Client: The target is a DUF3846 domain-containing protein from Cytobacillus, with this sequence: MNTKNTNITEKTRTIEVVTAMVGEDLKAVTLENSLESFHNILGGSVDVIELCNDISVYINGDGMADGSRGNFIILNEKNIPESVVAGNAFFASRDEQGNITGLSDQQVEIICDWFIDNKLMRLG

The starting binder is this nanobody: QVQLQESGGGLVQAGGSLRLSCAASGSIFSDDIWTWYRQAPGKQREWVATMLNPDNIYYASSVEGRFTLSRDNAKNTVYLQMNSLKPEDTAVYYCNLIHDGYLYWGQGTQVTVSS

Computed backbone of the complex, before any changes:
């Protein structure tokens, strides 16, 4: 991060994310780092669930509507189903200031392992 | 295809009890997933309890020991028994069913706990 207060942080225009689109396999893709881009992929308002390892999942805040497709269930360390995710979602990292940043290769592998181990339990 | 109807909400004094019901119309499966959520004004929707199947029932820490989720298979109905109610439990309570990969919601029932 650049520390010069007028131009110290150059925001990443694109970021690596993992998409979990309803009915599709997980994909590692490059996404424009903008609210419009997030709205387009999610199909509505942007909501967030913070996960371990500085990973967050971004979801449609209106995705839990009646008749929507369930996507996956988030289970905690005790296998308690804390959250249901409906509709499309994507995973990204966060920096120390809470800004959305791209996933590292290790974080991508962690997300895949979460689905393999049913810590994120895919529905349907 | 599936419609949910909540009932049992109302006004109750702190320390009191209410039982919410959520009845499903149409065909449902014994391993369908039932969840109760609640939402107070100006707050995010909060998970309350989930029945993954009849043998695996889970509660949020804020309600564990006070709320009990149960099911009547003959009536396609789940119940949320809410005991020792606190003003903090005031919210609209929503029933959710995941059936055959789709989400279904009730309209919500208001619970108001006065101090």

Consultant: All structures and outcomes here are computed rather than measured, with each effect coming from a comparison of predicted interfaces.

Client: The first round mutates Y to V at position 58 of the binder, numbering sequentially along each chain. What happens?

Consultant: Predicted affinity is lower. Y58, in CDR2, rests against I80 and P81 in a target loop. With valine, the complex cannot be modelled confidently, so there are no new contacts to inspect. A flat aromatic ring suits a proline surface, and valine probably cannot cover it in the same way. The starting nanobody remains the working design.

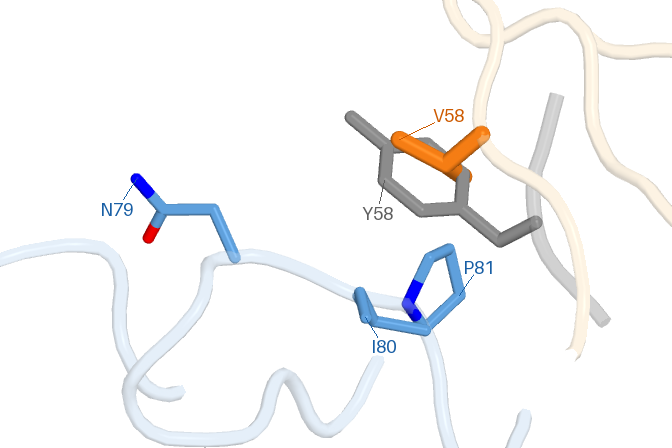
Y to V at binder position 58 near target N79, I80 and P81, with the old side chain gray, the new one orange and the target residues blue. Each close-up shows one of several predicted models, with close polar atoms joined by dashes; some don't hold up in repeat predictions, and the text doesn't count them.

Client: What about T to D at position 50, also in CDR2?

Consultant: That variant is predicted to bind far worse. T50 touches the target's P81, while the aspartate version has no reliable pose. The likely trouble is putting a charge against a nonpolar ring that cannot compensate for the water it sheds. The working design keeps T50.

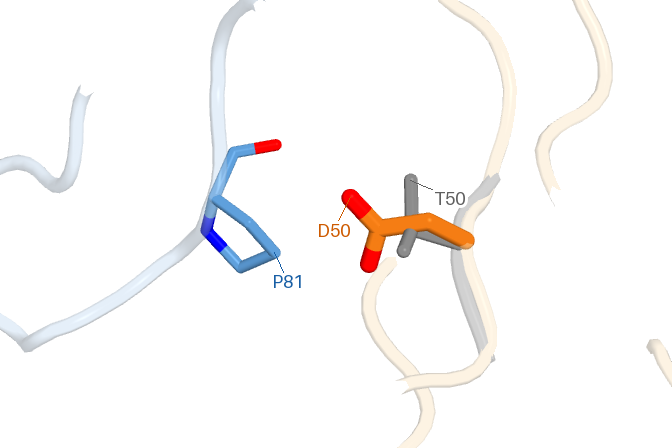
T to D at position 50, overlaid on the earlier design's pose beside target P81.

Client: In CDR3, how does Y to S at position 102 fare?

Consultant: It is expected to reduce affinity sharply. Y102 lies against the target's R69, and aromatic rings pair well with arginine's long chain and flat, charged tip. Serine gives no dependable complex, plausibly because it is too small to offer that surface. Y102 stays.

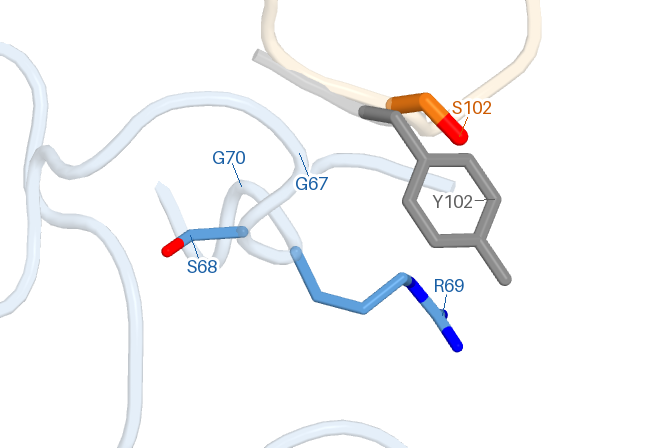
Y to S at position 102, superimposed on the earlier pose with target G67, S68, R69 and G70.

Client: And its neighbor, L to E at position 103?

Consultant: Predicted affinity is much lower. L103 nestles against the target's M64 and A86, while its backbone hydrogen-bonds to the backbones of G67 and S68. The glutamate variant cannot be placed with confidence. I infer that a charged group fits this greasy spot poorly, and the leucine is retained.

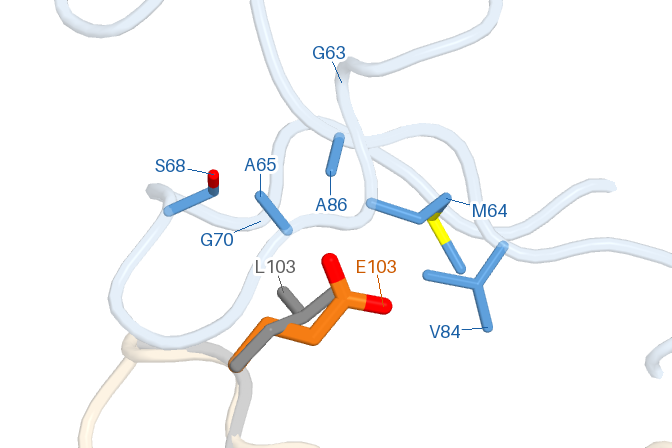
L to E at position 103, laid over the earlier pose among target G63, M64, A65, S68, G70, V84 and A86.

Client: What does Y to W at position 58 do?

Consultant: The nanobody is predicted to bind far worse. Tyrosine's fit against the target's I80 and P81 gives way to an uncertain pose. Aromatic character alone is evidently not enough: tryptophan may be too broad, or it may miss something the hydroxyl provides. The working design is unchanged.

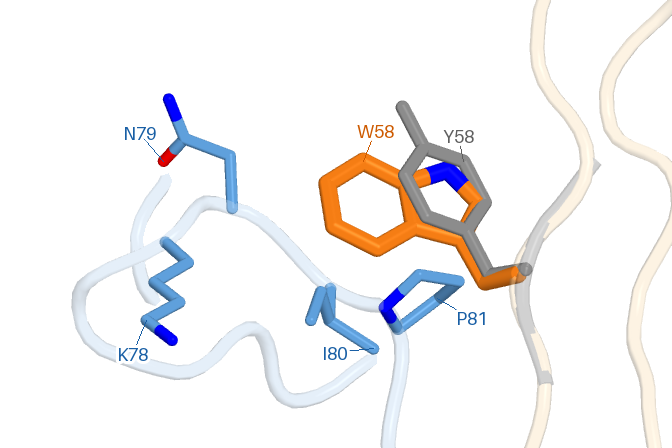
Y to W at position 58, overlaid on the earlier pose near target K78, N79, I80 and P81.

Client: The next round mutates I to T at position 98, in CDR3.

Consultant: That is expected to reduce affinity greatly. I98 makes hydrophobic contact with the target's V84 and L123, and no trustworthy arrangement emerges with threonine. Both side chains branch close to the backbone, but threonine is shorter and polar, which probably suits those neighbors less. I98 is kept.

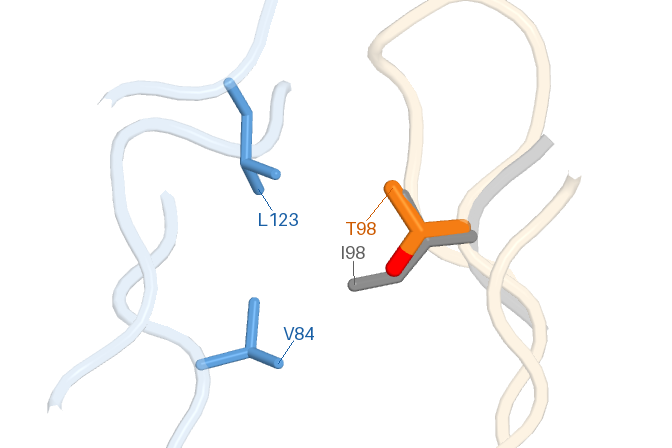
I to T at position 98, with target V84 and L123.

Client: How about Y to L at position 58?

Consultant: Predicted affinity is far lower, and the model cannot settle on a binding mode. Leucine is hydrophobic, like the target's I80 and P81, but its forked shape presumably cannot reproduce the way tyrosine lies across them. The tyrosine stays.

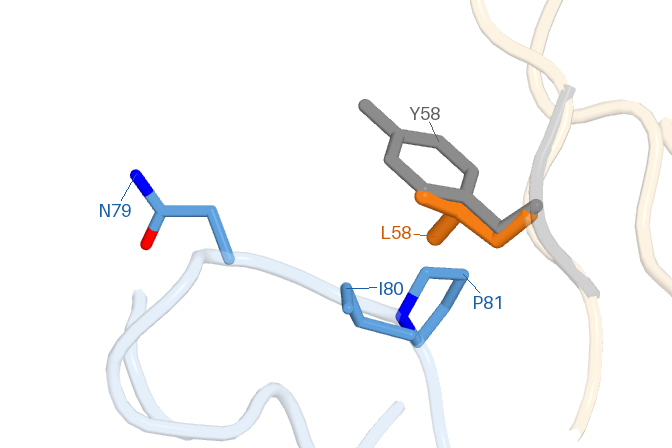
L in place of Y at position 58, superimposed on the earlier pose by target N79, I80 and P81.

Client: What comes of G to Y at position 101, in CDR3?

Consultant: This one is predicted to bind better. G101 forms a backbone hydrogen bond with the backbone of the target's G70. Tyrosine preserves it and adds contacts with R69, L123 and G124. That extra surface may help, but replacing glycine also restricts a flexible backbone, and this round cannot separate those effects. Y101 enters the working design.

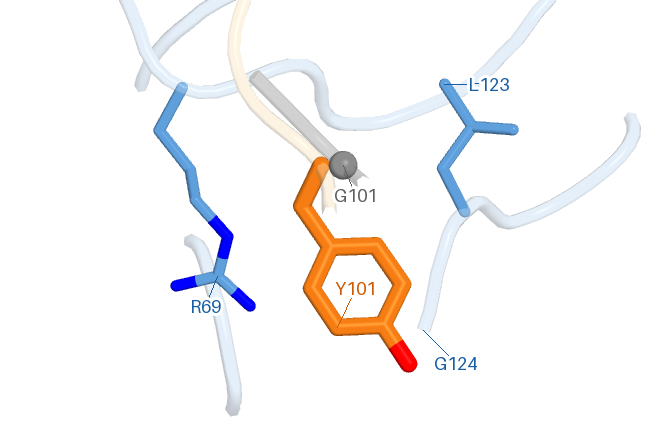
G to Y at position 101, with target R69, L123 and G124.

Client: On that background, what about T to Y at position 50?

Consultant: Predicted affinity is higher. Threonine touches only P81 on the target, whereas tyrosine also reaches V84, on a strand. Meanwhile the binder's framework residue W47 loses contact with the target's E82. A larger nonpolar surface probably suits this patch. The working design now carries Y50 and Y101.

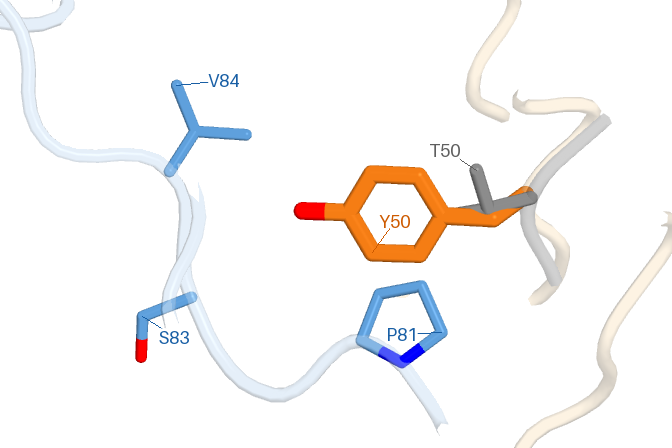
T to Y at position 50, with target P81, S83 and V84.

Client: And Y to N at position 50?

Consultant: The mutation is expected to reduce affinity. Asparagine still meets the target's P81 but falls short of V84. Elsewhere, the binder's L52 slips off P81, and its I98 picks up a contact with L123. A small polar amide seems a poorer partner for the proline than the ring it replaces, so Y50 remains.

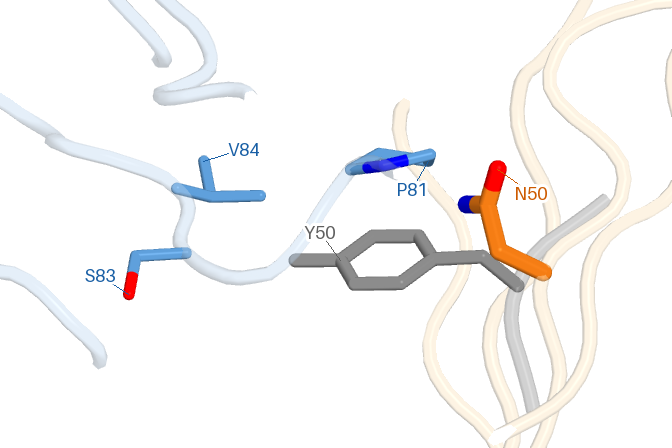
Y to N at position 50, beside target P81, S83 and V84.

Client: What is the result of L to F at position 52, in CDR2?

Consultant: It is predicted to bind worse. L52 touches the target's P81, and phenylalanine keeps that contact while adding I73 and M121. These look like suitable hydrophobic partners, so the contacts do not explain the decline. The working design keeps L52.

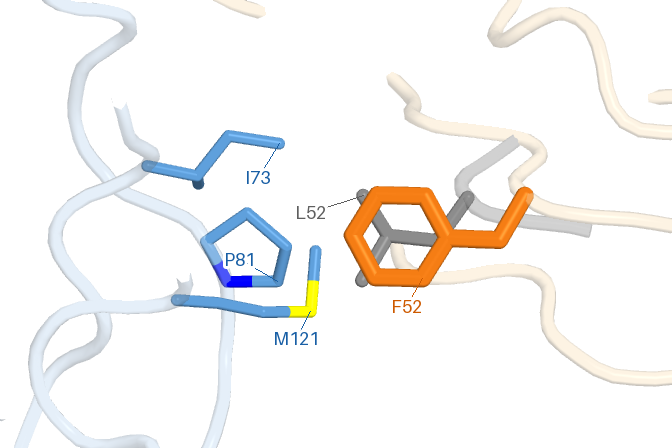
L to F at position 52, with target I73, P81 and M121.

Client: Suppose we mutate Y to M at position 50.

Consultant: Predicted affinity is higher. Methionine holds on to the target's P81 but gives up V84, and the binder also loses the contacts of L52 with P81 and I98 with V84. Those losses do not account for a gain. Perhaps a flexible, nonpolar chain molds to the proline more comfortably, which would fit the poorer showing of polar residues here. The working design becomes M50 with Y101.

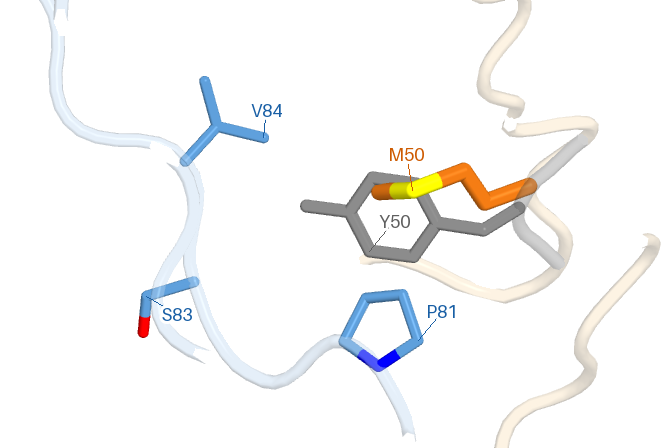
Y to M at position 50, near target P81, S83 and V84.

Client: How does L to F at position 103 turn out?

Consultant: The variant is predicted to bind much worse. Leucine's packing against the target's M64 and A86, and its backbone bonds to G67 and S68, have no reliably modelled counterpart with phenylalanine. The ring may be too bulky to sit there while the backbones stay close. L103 stays.

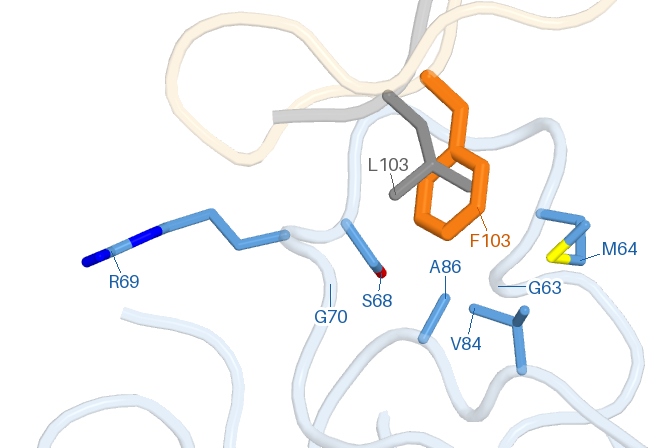
L to F at position 103, among target G63, M64, S68, R69, G70, V84 and A86.

Client: What about L to I at the same position?

Consultant: Predicted affinity is again far lower, with no credible pose. Isoleucine matches leucine in size and hydrophobicity but branches nearer the backbone. That suggests the site by the target's M64 and A86 selects for shape as well as chemistry. The leucine is kept.

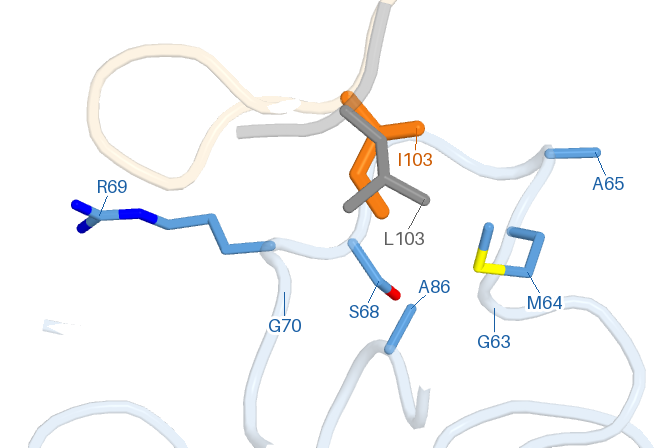
L to I at position 103, among target G63, M64, A65, S68, R69, G70 and A86.

Client: And Y to R at position 58?

Consultant: It is expected to reduce affinity substantially. The binding geometry becomes uncertain once tyrosine no longer lies on the target's I80 and P81. Arginine has a flat tip, but its charge and flexibility probably make it a poor substitute on this nonpolar surface. Y58 remains.

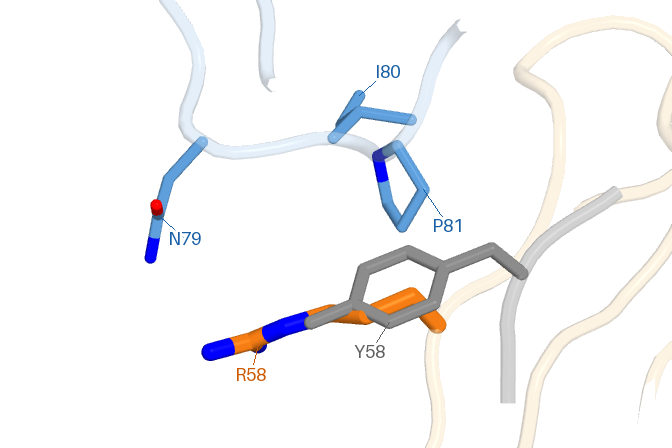
Y to R at position 58, with target N79, I80 and P81.

Client: What happens with Y to A at position 101?

Consultant: That is expected to enhance affinity. Alanine drops tyrosine's contacts with the target's R69, L123 and G124 and keeps only the backbone hydrogen bond to G70. The ring's contacts are therefore dispensable. One reading that fits glycine, tyrosine and alanine is that a side chain steadies the loop for that bond, and a methyl group does so without the bulk. The working design now has M50 and A101.

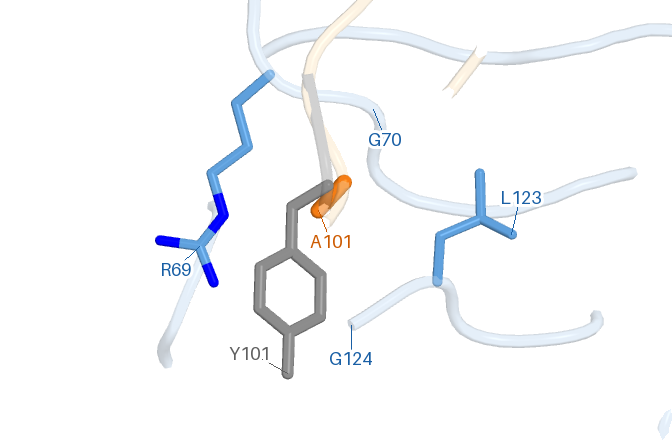
Y to A at position 101, with target R69, G70, L123 and G124.

Client: How does Y to K at position 58 compare?

Consultant: Predicted affinity is much lower, and the lysine variant has no convincing placement on the target. A slender, charged chain presumably cannot replace the ring over I80 and P81. The working design keeps Y58.

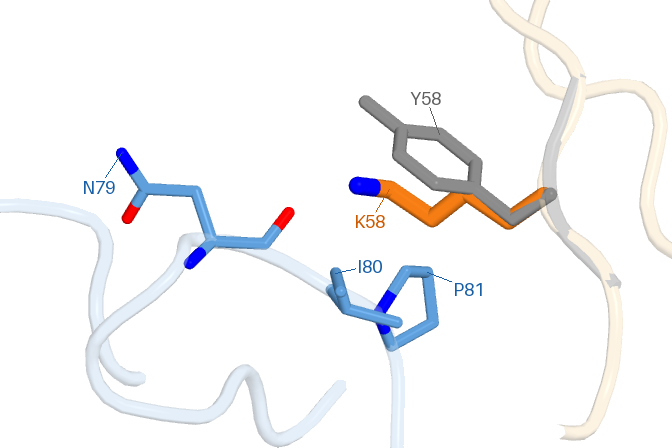
Y to K at position 58, overlaid on the earlier pose near target N79, I80 and P81.

Client: Which design comes out best overall?

Consultant: The one with T to M at position 50 and G to A at position 101. It is predicted to bind far better than the starting nanobody, and its interface is modelled confidently. Its sequence is: QVQLQESGGGLVQAGGSLRLSCAASGSIFSDDIWTWYRQAPGKQREWVAMMLNPDNIYYASSVEGRFTLSRDNAKNTVYLQMNSLKPEDTAVYYCNLIHDAYLYWGQGTQVTVSS

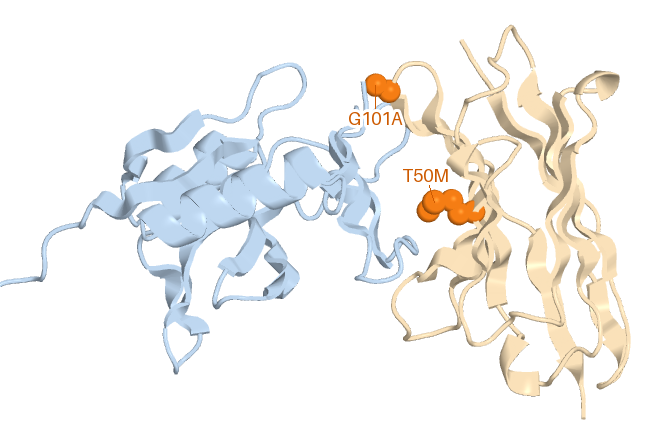
The whole final complex, with the target pale blue, the binder pale orange and the side chains that differ from the start as orange spheres.

Client: So what does this target want from a binder?

Consultant: The predictions favor nonpolar coverage around the target's I80 and P81. The binder's Y58 lies on both, and every replacement tried is predicted to bind worse. Position 50 does best with flexible, hydrophobic methionine against P81. In the final model, L52 meets the target's M121, while W47 touches P81 and hydrogen-bonds to the backbone of E82, though W47 is never varied.

Along the target's loop from M64 to G70, they favor backbone pairing supported by well-fitted side chains. That means a small alanine at binder position 101, bonded to G70, and tyrosine at 102 against R69. Position 103 calls for leucine, which fits against M64 and A86 and bonds to G67 and S68. Framework W105, also unvaried, adds packing and hydrogen bonds with M64 and D66. Isoleucine is preferred to threonine at 98 in the starting background, although it shows no direct contact in the final model.

The predictions argue against charge at 50, 58 and 103, small polar residues at 50, 98 and 102, phenylalanine at 52, and even conservative swaps at 58 and 103. Extra contacts alone are a poor guide, since both final mutations raise predicted affinity while touching less of the target than the tyrosines they replace.